# Designing a nanobody against a SMODS-associated protein

The target is a SMODS-associated and fused to various effectors domain-containing protein from Ligilactobacillus, possibly just one domain of it.

Target sequence: MERLKLGGVAGRHEIPEVVGFVLDKVEDPGNINKITADVIASLDKQDLSQGLDLYVTGLTSVTVAVIKYCFDNHIPLTCFHFDVITKTYIPQVVL

The site is mostly helical, covering parts of the stretches Asn33 to Asp44 and Lys68 to Asn73, plus loop residues Gln46, Leu48, His74 and Ile75. The binder is a 113-residue nanobody, numbered sequentially rather than by an antibody scheme.

Starting design: QVQLQESGGGLVQAGGSLRLSCAASGNLASLGWVGWYRQAPGKEREFVAAIDNGGSAYYADSVKGRFTISRDNAKNTVYLQMNSLKPEDTAVYYCASVQFKYWGQGTQVTVSS

All structures and outcomes here are computed, with no laboratory measurement behind them. Every mutation is in the binder, and each variant is compared with the reference, the best design so far.

## Ser30Ala, Tyr59Gln and Gln99Thr

Problem: Is this variant predicted to bind worse than the reference?

Solution: Yes, worse. Ser30 makes no lasting contact, and Tyr59 only grazes the target's Ala37. Gln99, in CDR3, hydrogen-bonds to the target's Tyr69 and the backbone of Leu43 and Leu48. Threonine may be too short for that, but the variant has no reliable pose, and the three effects cannot be separated.

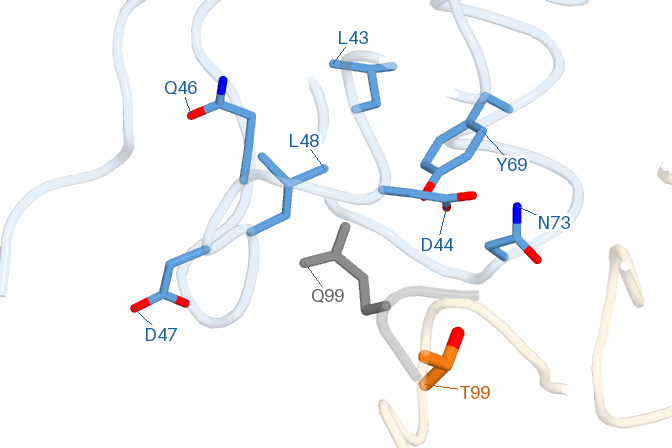
Gln99Thr overlaid on the earlier pose near Leu43, Leu48 and Tyr69, with the old side chain gray, the new one orange and target residues blue. Only one of the repeated predictions is pictured each time, with dashes for its possible hydrogen bonds; the text counts only contacts that most of the models share.

## Phe100Tyr

Problem: What does Phe100Tyr do to predicted binding?

Solution: It impairs it. Phe100, in CDR3, only brushes the target's Asp44, and adding a hydroxyl leaves the pose uncertain. So faint a contact does not explain the loss.

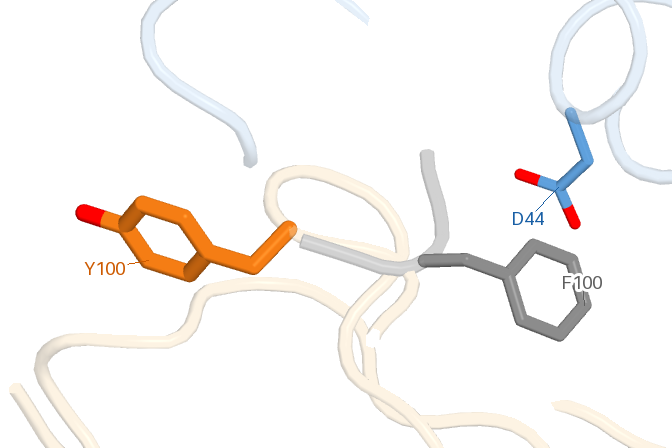
Phe100Tyr overlaid on the earlier pose, beside the target's Asp44.

## Ser30Ala, Tyr58Arg and Val98Ile

Problem: Does predicted binding go up, go down or stay flat?

Solution: Down. In the reference, Tyr58 rests on the target's Thr36 and Ile40, and Val98 on Tyr69 and Asn73, while Ser30 has no steady partner. The variant has no dependable pose. A charged arginine may suit Ile40 poorly, though either other mutation could contribute.

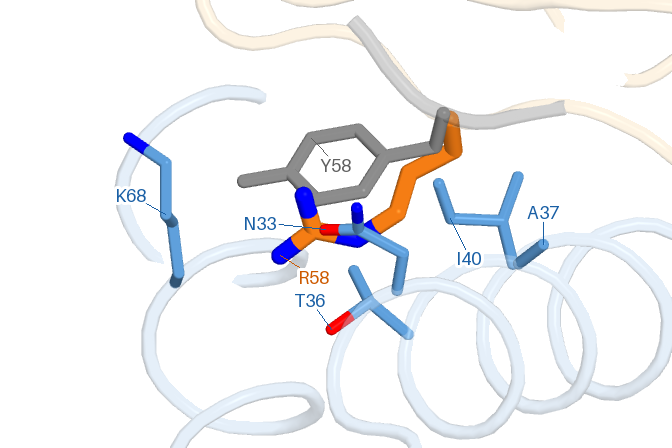
Tyr58Arg overlaid on the earlier pose, near the target's Thr36, Ala37 and Ile40.

## Ser56Asn

Problem: Would Ser56Asn be expected to disrupt binding?

Solution: No, it enhances predicted binding. Neither serine nor asparagine at this CDR2 position touches the target consistently, so contacts offer no explanation. This variant becomes the reference.

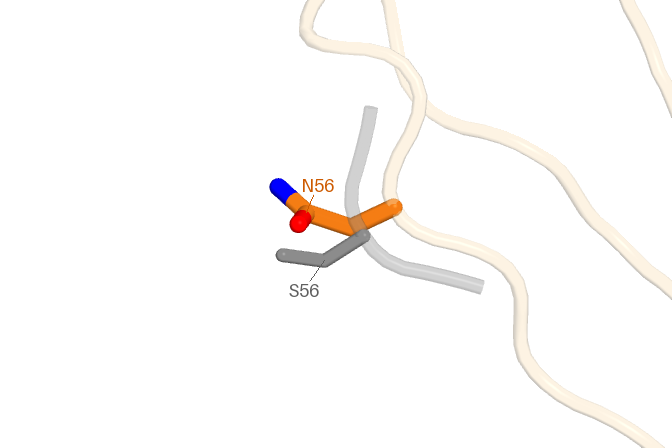
Ser56Asn, with no target residue near enough to draw.

## Gly55Leu

Problem: Is this variant modelled as a tighter or a looser binder?

Solution: Much looser. Gly55 has no steady target contact, yet leucine leaves no reliable pose. Glycine permits backbone angles that other residues resist, which this CDR2 turn may need.

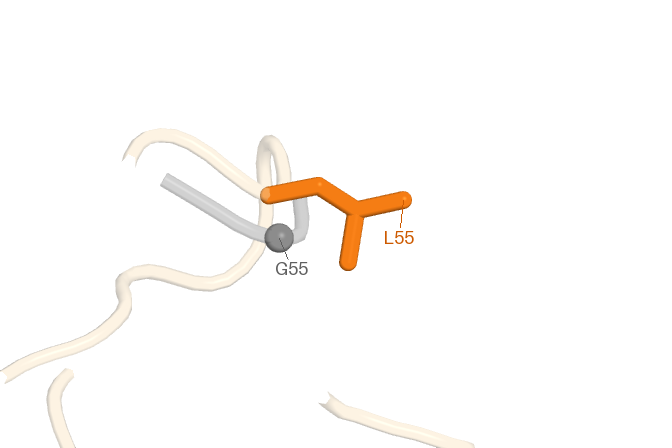
Gly55Leu, with no target residue within drawing range.

## Phe100Tyr with Asn56 in place

Problem: Does Phe100Tyr leave the target more firmly bound in the model?

Solution: No, less firmly. Phe100 has no consistent target contact in this reference, and tyrosine again makes the pose uncertain. The cause remains unclear.

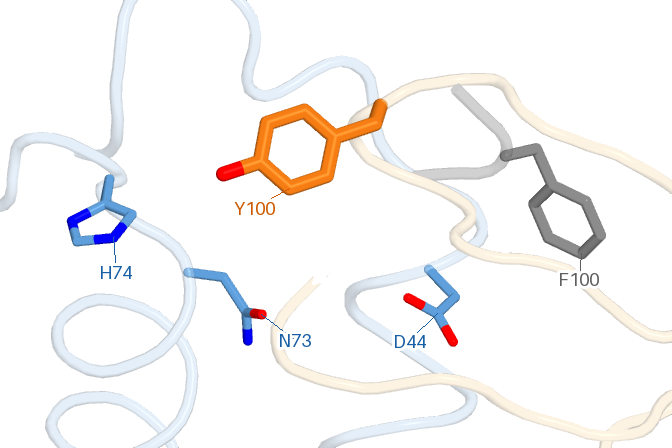
Phe100Tyr overlaid on the earlier pose, near the target's Asp44, Asn73 and His74.

## Tyr58Asn

Problem: Is the Tyr58Asn variant predicted to bind worse?

Solution: Yes, far worse. The CDR2 tyrosine covers the target's Thr36 and Ile40, whereas asparagine yields no trustworthy pose. A short polar amide is probably a poor substitute for a broad ring on this surface.

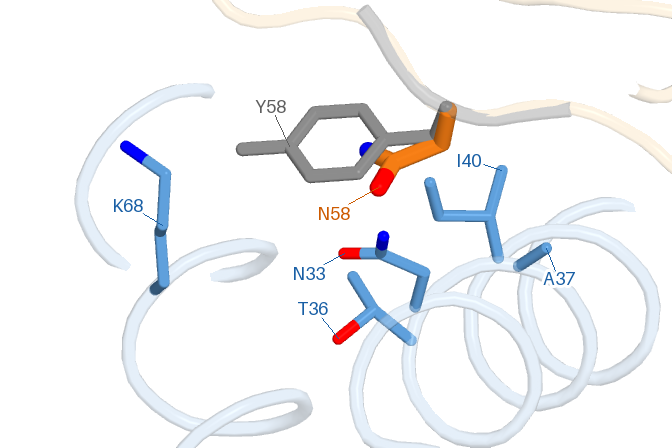
Tyr58Asn overlaid on the earlier pose, near the target's Thr36 and Ile40.

## Tyr58Gly

Problem: How does Tyr58Gly change computed binding?

Solution: It impairs it severely, and no convincing pose emerges. Glycine has no side chain to lay on the target's Thr36 and Ile40, and it may also loosen the binder's backbone.

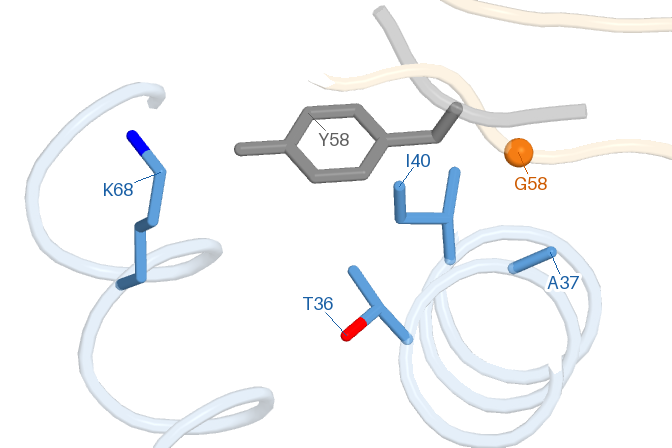
Tyr58Gly, with the target's Thr36, Ala37, Ile40 and Lys68.

## Tyr58Ala

Problem: Up, down or flat: where does Tyr58Ala send predicted binding?

Solution: Down. Alanine touches the target's Ala37 in place of Thr36 and Ile40. The binder's Trp33 also loses contact with Tyr69, and Gln99 loses a hydrogen bond to the Gln46 backbone. The ring may therefore help seat the whole binder.

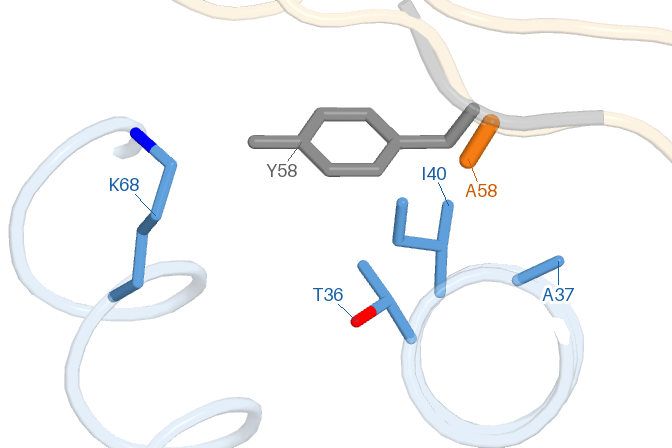
Tyr58Ala, near the target's Thr36, Ala37 and Ile40.

## Tyr58Ser

Problem: Would Tyr58Ser disrupt binding in the model?

Solution: Yes, badly, leaving no reliable pose. Serine keeps a hydroxyl but lacks the ring that meets the target's Thr36 and Ile40. With the other small replacements, this suggests that the position needs packing surface.

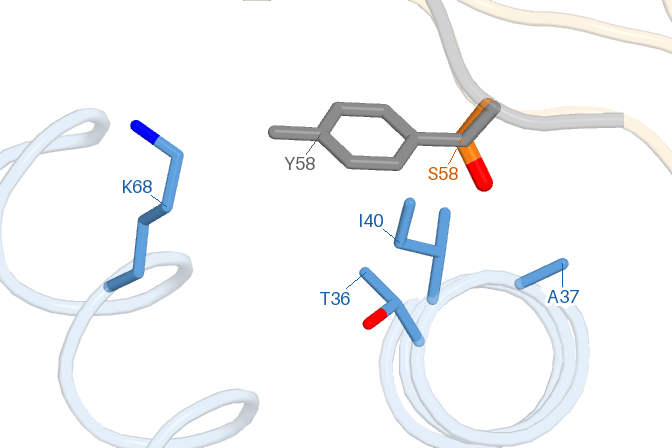
Tyr58Ser overlaid on the earlier pose, near the target's Thr36 and Ile40.

## Gln99Phe

Problem: Is the Gln99Phe variant predicted to be tighter or looser?

Solution: Far looser, with an uncertain pose. Gln99 lies against the target's Leu48 and hydrogen-bonds to Tyr69 and the backbone of Leu43, Gln46 and Leu48. Phenylalanine's side chain cannot make those bonds, which likely accounts for the loss.

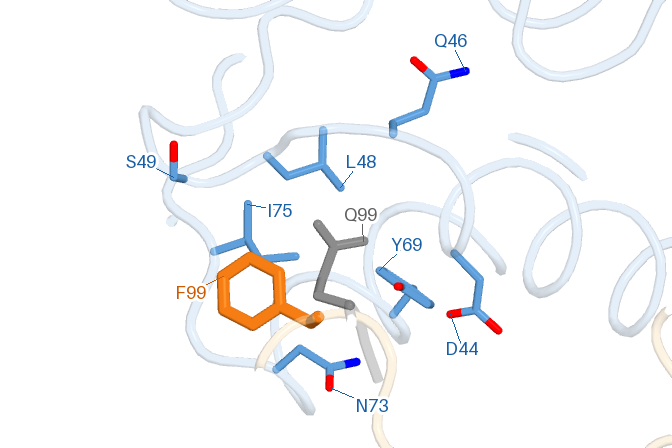
Gln99Phe, near the target's Gln46, Leu48 and Tyr69.

## Tyr58Phe, Val98Thr and Gln99Tyr

Problem: Do these mutations leave the target more firmly bound in the model?

Solution: No, much less firmly, and the pose is unreliable. They alter the packing of Tyr58 on the target's Thr36 and Ile40, that of Val98 on Tyr69 and Asn73, and Gln99's hydrogen bonds. Losing the glutamine could suffice, so this says little about phenylalanine at 58.

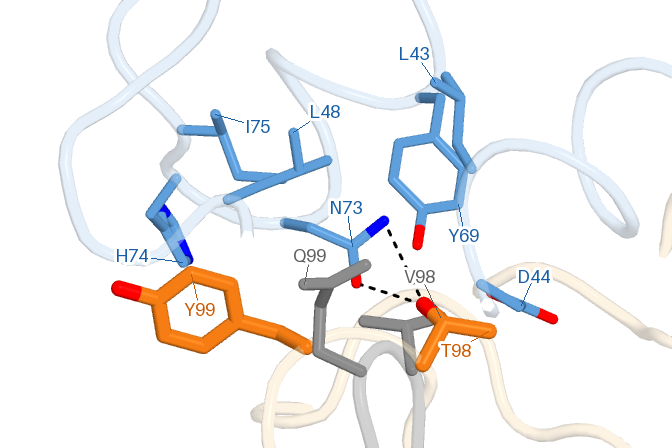
Gln99Tyr and Val98Thr, near the target's Leu43, Leu48, Tyr69 and Asn73.

## Gly32Ala, Val34Ile and Val98Pro

Problem: Is this variant predicted to bind worse than the reference?

Solution: No, better. In CDR1, Gly32 skims the target's Asn73, whereas Ala32 packs against Asp72. Neither residue at 34 makes steady contact. Pro98 gives up valine's contacts with Tyr69 and Asn73 and just grazes Asp44. This variant alone cannot apportion the credit, and all three mutations enter the reference.

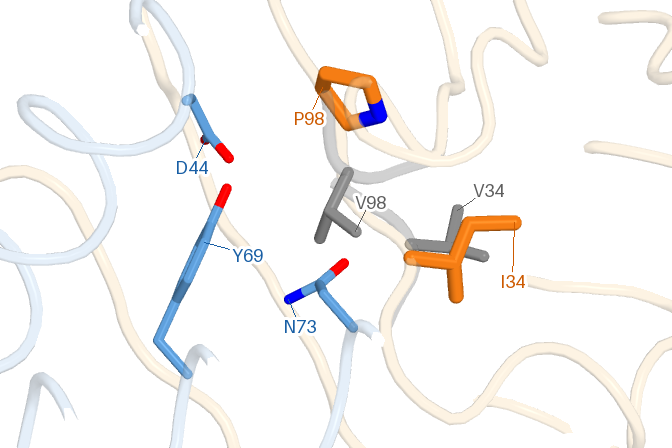
Val98Pro and Val34Ile, with the target's Asp44, Tyr69 and Asn73.

## Pro98Val

Problem: What does Pro98Val do to predicted binding?

Solution: It impairs it. Valine regains the target's Tyr69 and Asn73, but neighboring Gln99 stops packing on Tyr69, Asn73 and Ile75, despite gaining a hydrogen bond to the Leu48 backbone. Proline may help by shaping CDR3 so that Gln99 fits snugly.

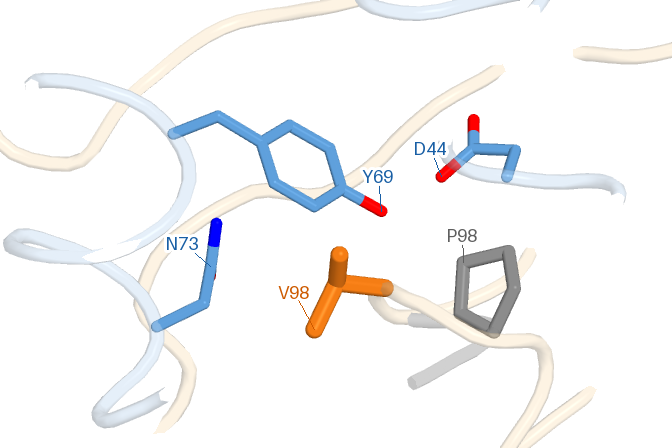
Pro98Val, near the target's Asp44, Tyr69 and Asn73.

## Trp33Leu

Problem: Does Trp33Leu move predicted binding up, down or not at all?

Solution: Up, by a large margin. This CDR1 tryptophan contacts the target's Ile40, Asp72 and Asn73, and leucine keeps the first two while trading Asn73 for Tyr69. The binder's Ala50 now packs on Ile40, and Pro98 on Asp44, suggesting that a smaller hydrophobe lets the surfaces close together. This variant becomes the reference.

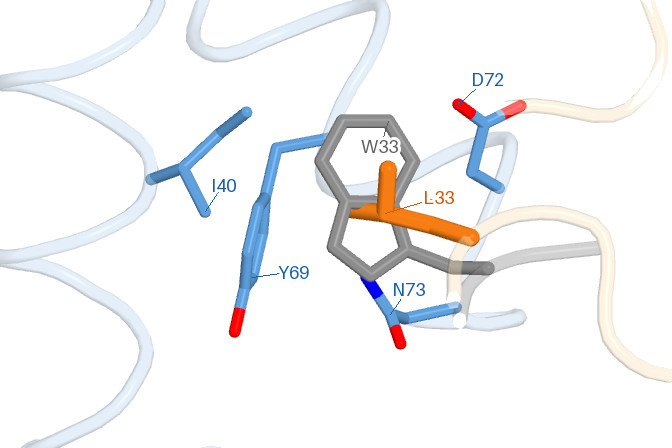
Trp33Leu, among the target's Ile40, Tyr69, Asp72 and Asn73.

## Ala32Gly

Problem: Would Ala32Gly be expected to disrupt binding?

Solution: Yes, predicted binding weakens. Alanine sits against the target's Asp72, which glycine hardly reaches, and a new contact between the binder's Phe47 and the target's Ala37 does not compensate. The methyl group probably supplies packing and may steady CDR1.

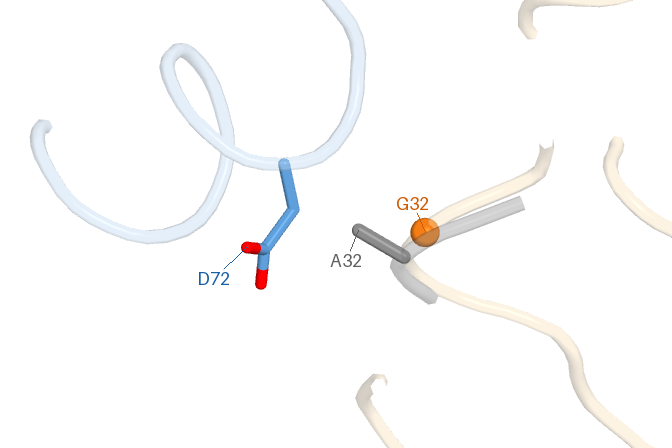
Ala32Gly, beside the target's Asp72.

## What the target wants

The best design carries Gly32Ala, Trp33Leu, Val34Ile, Ser56Asn and Val98Pro. It has a confidently modelled interface and is predicted to bind far better than the start.

Final design: QVQLQESGGGLVQAGGSLRLSCAASGNLASLALIGWYRQAPGKEREFVAAIDNGGNAYYADSVKGRFTISRDNAKNTVYLQMNSLKPEDTAVYYCASPQFKYWGQGTQVTVSS

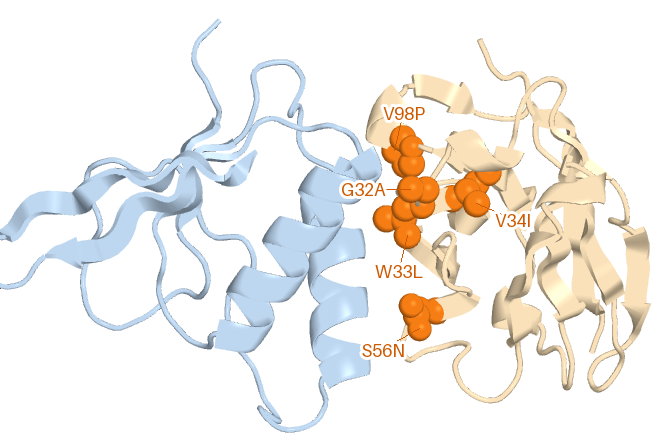
The final complex, with the target pale blue, the binder pale orange and the changed side chains as orange spheres.

The predictions favor hydrophobic cover for the target's Ile40, supplied by the binder's Leu33, Phe47, Ala50 and Tyr58. They prefer leucine to tryptophan at 33, a broad ring at 58, and alanine at 32 against the target's Asp72. In CDR3, they favor proline at 98 beside a glutamine at 99 that hydrogen-bonds to the target's Tyr69 and the backbone of Leu43 and Gln46. Phe100 ends up against Asn73 and His74.

Three polar pairings persist but remain untested: the binder's Tyr37 hydrogen-bonds to Asp44, and its Asp52 and Asp61 form salt bridges with Lys68 and Lys34, respectively. Asn56 is favored for no evident reason, and Ile34 is never assessed alone.

The predictions argue against small side chains at 58, an aromatic in place of Gln99, tyrosine at 100 and leucine in place of Gly55.